Designing a minibinder for an Ancylostoma SCP domain-containing protein

The target is an SCP domain-containing protein from Ancylostoma: MNHEFSVAEVMTTQGGTMCQYTEMTDAARKRVRAMHNWRRSQLALGNVQNGRNNYNCSQAANMYKMKYDCDLEKSALDYAKQCTLTPSVAYNQGENVHVGPLENDKTKAIATAVKAWWGQIFRNGVNQRMIFLQNLRDKPNAPIAWSQMAWALSTRIGCAVVNCQSNTFTVCRYRQE

The starting binder is: MAPLIKRIAAKFEKQGAKNAKEARKFLQEVYKEVERSDELLDEPDYNLVMKYKEKLLEKFKKKR

A model of the two together, with the target as the first chain:
Amino acid sequence: MNHEFSVAEVMTTQGGTMCQYTEMTDAARKRVRAMHNWRRSQLALGNVQNGRNNYNCSQAANMYKMKYDCDLEKSALDYAKQCTLTPSVAYNQGENVHVGPLENDKTKAIATAVKAWWGQIFRNGVNQRMIFLQNLRDKPNAPIAWSQMAWALSTRIGCAVVNCQSNTFTVCRYRQE
Amino acid sequence: MAPLIKRIAAKFEKQGAKNAKEARKFLQEVYKEVERSDELLDEPDYNLVMKYKEKLLEKFKKKR
């Protein structure tokens, strides 16, 4: 065990994962990417219900499919380890955070966070013409987390899941390219 | 695969959409089913549903 563990640690760290960092798993990385891309594809088709109304959000013609980004993951991890349990103050790019009960399964933590972020559109809707207009962010009760997921020009995502003392803290960071 | 994905795949095999409007309505029902489910889907599951979606939509694209 200790001998195999030492050798496996070295080899796995250098050659075995989508990213170099072991705090996230490839299963969680793949899940978060696929969950975003599936939902973004439905938004692009006009299939996402706008709040509790019986009409949908407008179609989006330029919705990019996201790629997973290990630098964004590292950025998210460094922040998540601080266990602030709040959104970043100084970070000036796209970010979503989620705080939940302690969860040891990172793939489940990711699913919980993404469903919470995306569910904002169901409860609070957008009451203007478009999801991607700057003034959406300024409105009361705006679905800010959903807007980050739905930002059409986002092309990259990276996430971290950290267990803090009493909570699991999930941070995803986004970049347009 | 996941039971949800097997049900959805069967629904794609059985659907009879005759135009783009009916196809989009069917896809909206698939979207709702996925969003309401507690099953945890992985990337291959999502990729399969995306593949079925693209195949259905391509059927009704205008040529030329």

Every structure and binding outcome here is computed, and none comes from a measurement.

1. Q: R24K changes a residue in the binder's second helix that only grazes target L45, N47 and Q59. Would it strengthen the predicted grip? A: No, binding stays roughly where it was, and the starting design remains the running best. The lysine hydrogen-bonds to the backbone of target L45 and rests against G46 and N47, but these contacts bring no clear benefit.

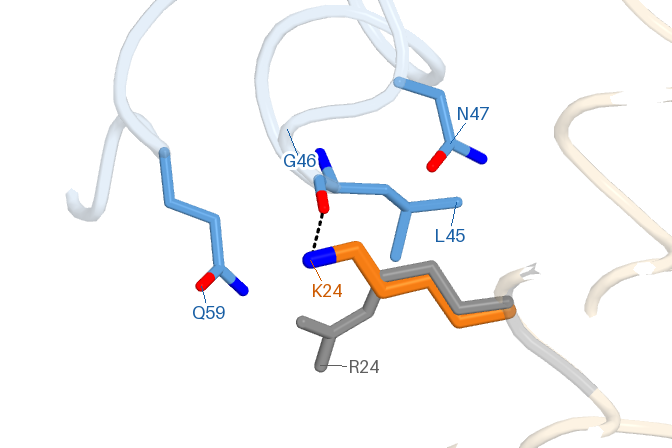
R24K is shown with the old side chain in gray, the new one in orange, and target L45, G46, N47 and Q59 in blue. Throughout, dashed lines are the polar contacts of just the one model drawn; the text counts only contacts that most of the models share.

2. Q: V34P replaces a second-helix valine that lies against target W38. Does this candidate retain less predicted affinity than the running best? A: Yes, far less, so valine stays. The binder can no longer be placed reliably on the target, leaving its contacts unknown. Proline lacks the backbone NH that helical hydrogen bonding needs, so it probably distorts the helix.

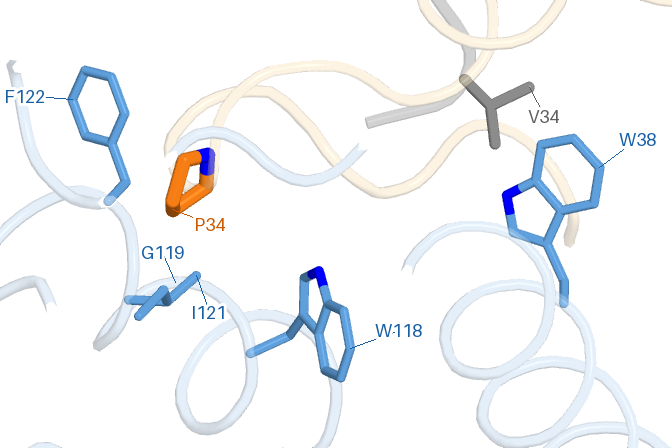
V34P is laid onto the earlier design's pose, near target W38, W118 and F122.

3. Q: K53Q alters a third-helix lysine that hydrogen-bonds to target S41 and leans on L45. Is predicted binding up, down or flat? A: Up, and this candidate becomes the running best. Glutamine lies against target W38 and hydrogen-bonds to Q42. A shorter, neutral amide seems to suit this spot, even though binder Q28 loses its bond to the backbone of target N47 and binder E43 leaves target K30.

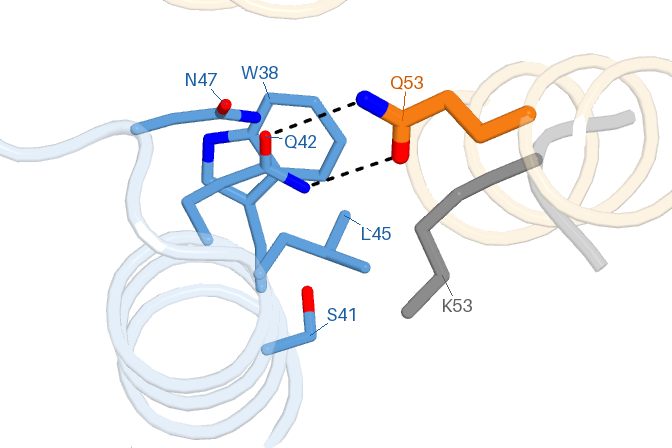
K53Q is shown with target W38, S41, Q42 and L45.

4. Q: L4V shortens a first-helix residue with no lasting target contact. Would it tighten the modelled grip? A: No, binding is about the same, and leucine stays. Valine also sits away from the target, which likely explains the indifference.

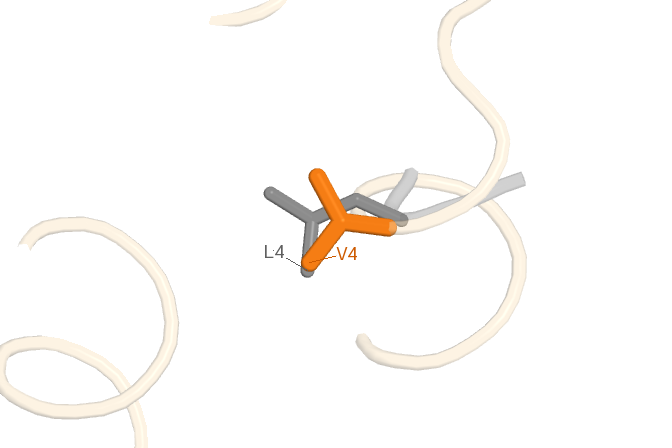
L4V is shown with no target residue close enough to draw.

5. Q: K62R swaps one positive residue for another in the third helix, outside the interface. Is this candidate expected to hold less affinity than the running best? A: No, it holds about the same, and it is not adopted. Arginine finds no steady partner on the target either.

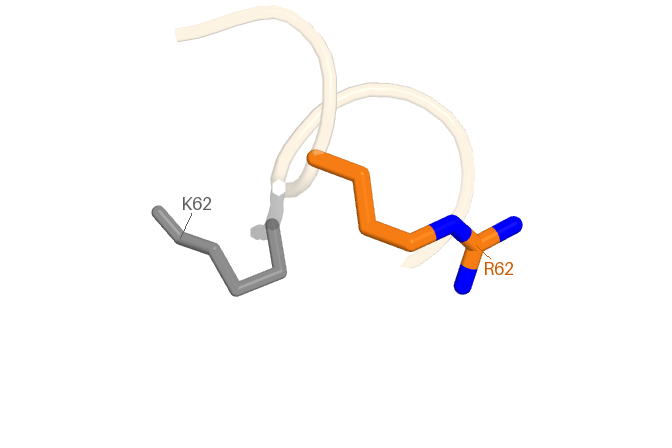
K62R appears without any nearby target residue.

6. Q: Y31Q, L41K and Q53N come together. In the binder's second helix, Y31 rests on target Q42, N47 and V48 and hydrogen-bonds to W118. The backbone of binder loop residue L41 bonds to target R31, while binder Q53 engages target W38 and Q42. Does computed binding go up, go down or stay flat? A: Down, so none is kept. Binder Q31 touches target W38 and Q42 but loses the tyrosine's other partners, and binder K41 and N53 make only glancing contact. The loop also rearranges, trading the salt bridge from binder D42 to target R31 for one from binder D38 to target K115. The missing ring and the shorter amide at 53 may both cost something, but their effects cannot be separated.

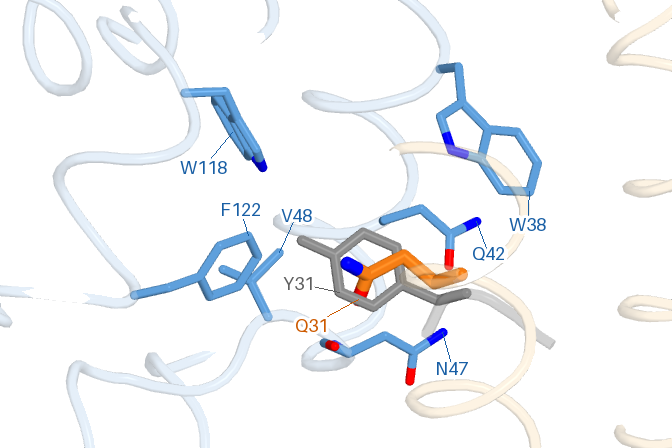
Y31Q is shown with target W38, Q42, N47, V48 and W118.

7. Q: N47D puts a negative charge at the binder's own position 47, a third-helix site with no stable target contact. Would it strengthen predicted binding? A: No, binding stays roughly level, and the running best is unchanged. The aspartate likewise has no target partner.

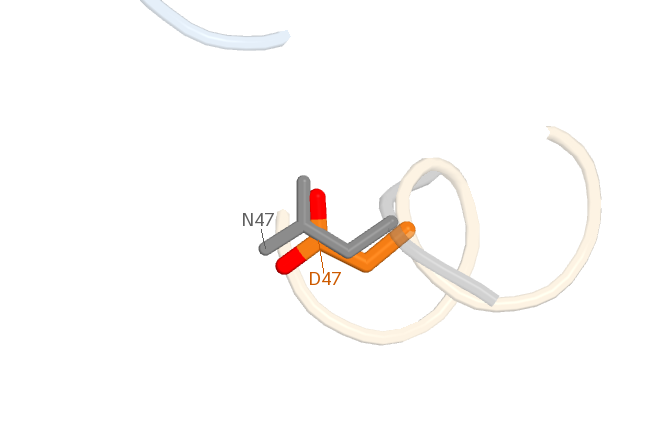
Binder N47D is shown with no target residue in range.

8. Q: M50I replaces a third-helix methionine resting on target W38. Does the candidate retain less modelled affinity? A: No, about as much, and methionine stays. Isoleucine also meets target W38, and binder Q28 regains its bond to the backbone of target N47. One hydrophobic side chain apparently stands in for the other.

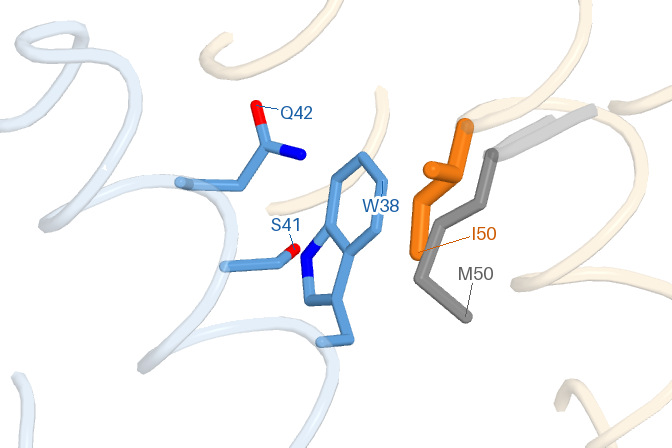
M50I is shown beside target W38, S41 and Q42.

9. Q: This candidate combines L27I, Y46F and E54K. Binder L27, in the second helix, skims target N47. In the third helix, binder Y46 covers target A34, M35 and W38 and hydrogen-bonds to R39, while binder E54 has no regular partner. Is expected binding up, down or flat? A: Flat, and the set is left behind. Binder I27 settles against target N47, binder Q28 bonds to that residue's backbone, and binder K54 stays free. Phenylalanine keeps the ring contacts without the hydrogen bond. The ring may therefore matter more than the hydroxyl, though the other mutations could mask a loss.

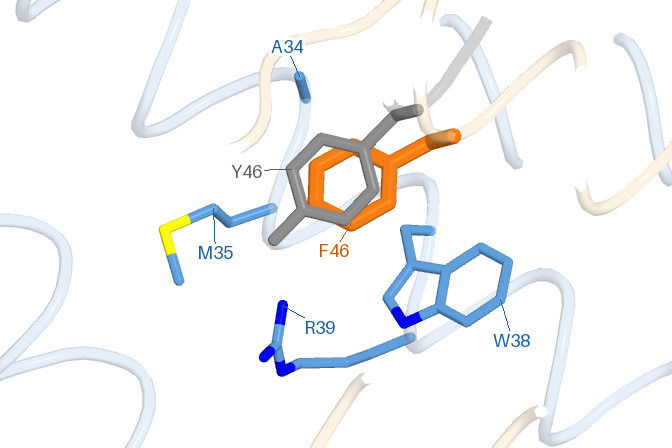
Y46F is shown with target A34, M35, W38 and R39.

10. Q: Y31L alone replaces the binder tyrosine that lies across target Q42, N47 and V48 and bonds to W118. Would it improve the predicted grip? A: No, it weakens it greatly, and tyrosine stays. Leucine still touches those first three residues and adds target W38, while binder K32 bonds to target Q49. The bond to target W118 is gone, however, as it is with glutamine. This site likely needs tyrosine's broad ring, its far-reaching hydroxyl, or both.

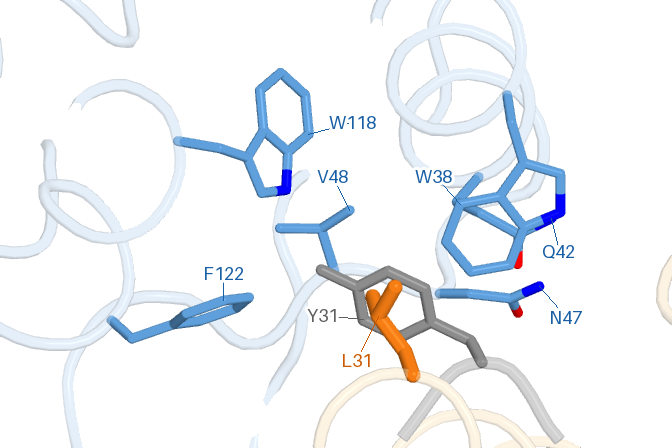
Y31L is shown among target W38, Q42, N47, V48 and W118.

11. Q: D42Q neutralizes the binder loop aspartate that forms a salt bridge with target R31. Does this candidate retain less computed affinity than the running best? A: Yes, it retains less, so aspartate stays. Glutamine still hydrogen-bonds to target R31, and binder L40 and E43 gain contact with target A111 and K30, respectively. These evidently do not make up for the attraction between opposite charges.

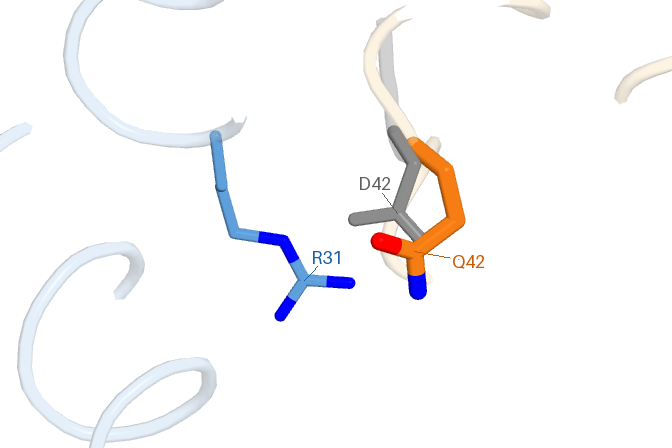
D42Q is shown with target R31.

12. Q: Q28K, L40I and M50L change the second helix, loop and third helix, where the old residues touch target N47, K108 and W38, respectively. Up, down or flat for predicted binding? A: Flat, and none is carried forward. Each new residue keeps the old partner. Binder I40 also reaches target R31 and A111, but binder L41 loses its backbone bond to target R31, so gains and losses may cancel.

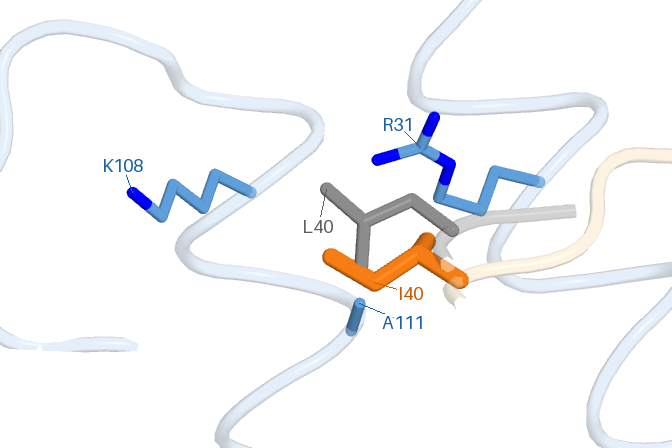
L40I is shown with target R31, K108 and A111.

13. Q: L40Y, V49W and M50I arrive together. Binder L40 touches target K108, and third-helix neighbors V49 and M50 both press against target W38. Would the trio strengthen the modelled grip? A: No, it weakens it sharply and is dropped. Binder Y40 meets target R31, M35 and A111, but binder W49 and I50 hardly reach the target. Binder Y46 slips off target A34 and M35, and binder L41 loses its bond to target R31. The added bulk plausibly displaces the helix, although no single mutation can be blamed.

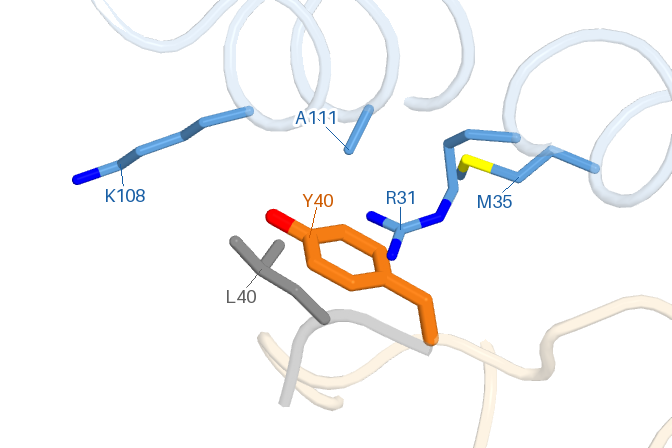
L40Y is shown with target R31, M35, K108 and A111.

14. Q: N47D, M50L and F60M all lie in the binder's third helix. Of the old residues, only M50 has a steady partner, target W38. Is the candidate predicted to retain less affinity? A: No, it holds more, and all three mutations enter the running best. Binder L50 rests against target S41, binder Q28 recovers its bond to the backbone of target N47, and binder D47 and M60 remain off the interface. These contacts do not readily explain the gain. N47D alone is flat, M50L appears in an earlier flat combination, and F60M is not tested alone, so credit belongs to the set.

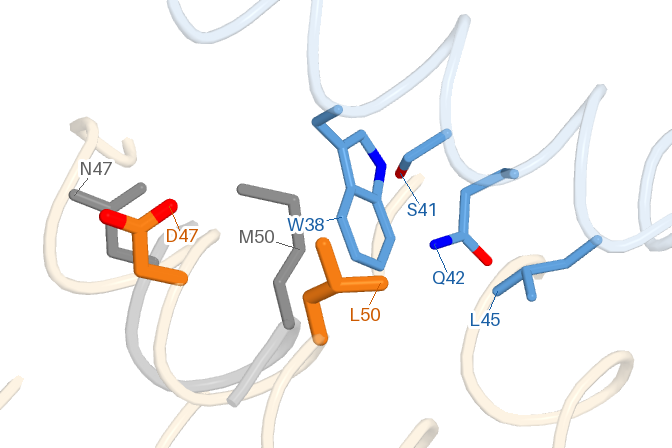
Binder M50L and N47D are shown with target W38, S41, Q42 and L45.

15. Q: K63L replaces a lysine near the end of the third helix that has no persistent target contact. Is computed binding up, down or flat? A: Flat, and lysine stays. Leucine does not engage the target either. Binder L41 loses its backbone bond to target R31 at no evident cost.

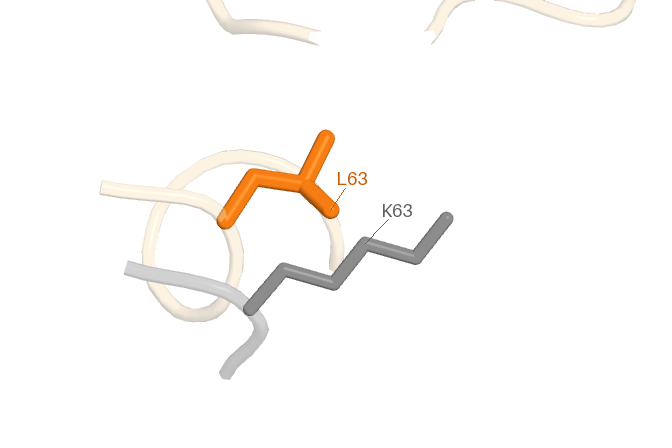
K63L is shown with no target residue near enough to include.

16. Q: E39V and L41A alter the loop, and L50V the third helix. Binder E39 brushes target K115, the binder L41 backbone bonds to target R31, and binder L50 touches target S41. Would these mutations strengthen the expected grip? A: No, it becomes far weaker, and the running best stands. Binder V39 and A41 only graze the target, while binder V50 shifts to target W38. Binder D38 gains a salt bridge to target K115, but binder E35 and S37 lose their hydrogen bonds to target W38 and K115, and binder L40 leaves target K108. The smaller side chains may together unseat the loop.

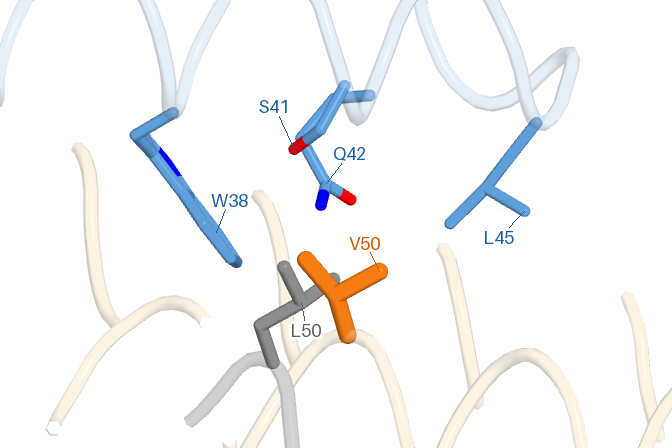
L50V is shown with target W38, S41, Q42 and L45.

The best design overall carries N47D, M50L, K53Q and F60M. It is predicted to bind far better than the start, and its interface is modelled with confidence. Its sequence is: MAPLIKRIAAKFEKQGAKNAKEARKFLQEVYKEVERSDELLDEPDYDLVLKYQEKLLEKMKKKR

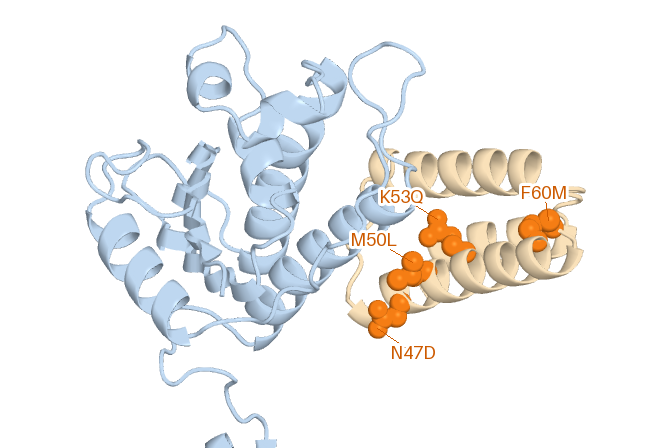
The final complex shows the target in pale blue and the binder in pale orange, with side chains that differ from the start as orange spheres.

The predictions favor a binder that surrounds target W38 with valines at binder positions 34 and 49, an aromatic ring at 46 and glutamine at 53, whose amide also reaches target Q42. At binder position 31 they favor tyrosine, bonded to target W118. A medium-sized hydrophobic residue suits binder position 50, with leucine doing best in the company of binder D47 and M60.

They also favor acids facing the target's arginines. Binder D42 pairs with target R31 and outperforms neutral glutamine, while binder E35 and E43 pair with target R39 and R33, though neither is tested by mutation. The changes to avoid are proline at binder position 34, replacing binder Y31, and neutralizing binder D42. Combinations that enlarge binder positions 40 and 49, or shrink 39, 41 and 50, also fare very poorly in the predictions, whereas single mutations away from the interface change little.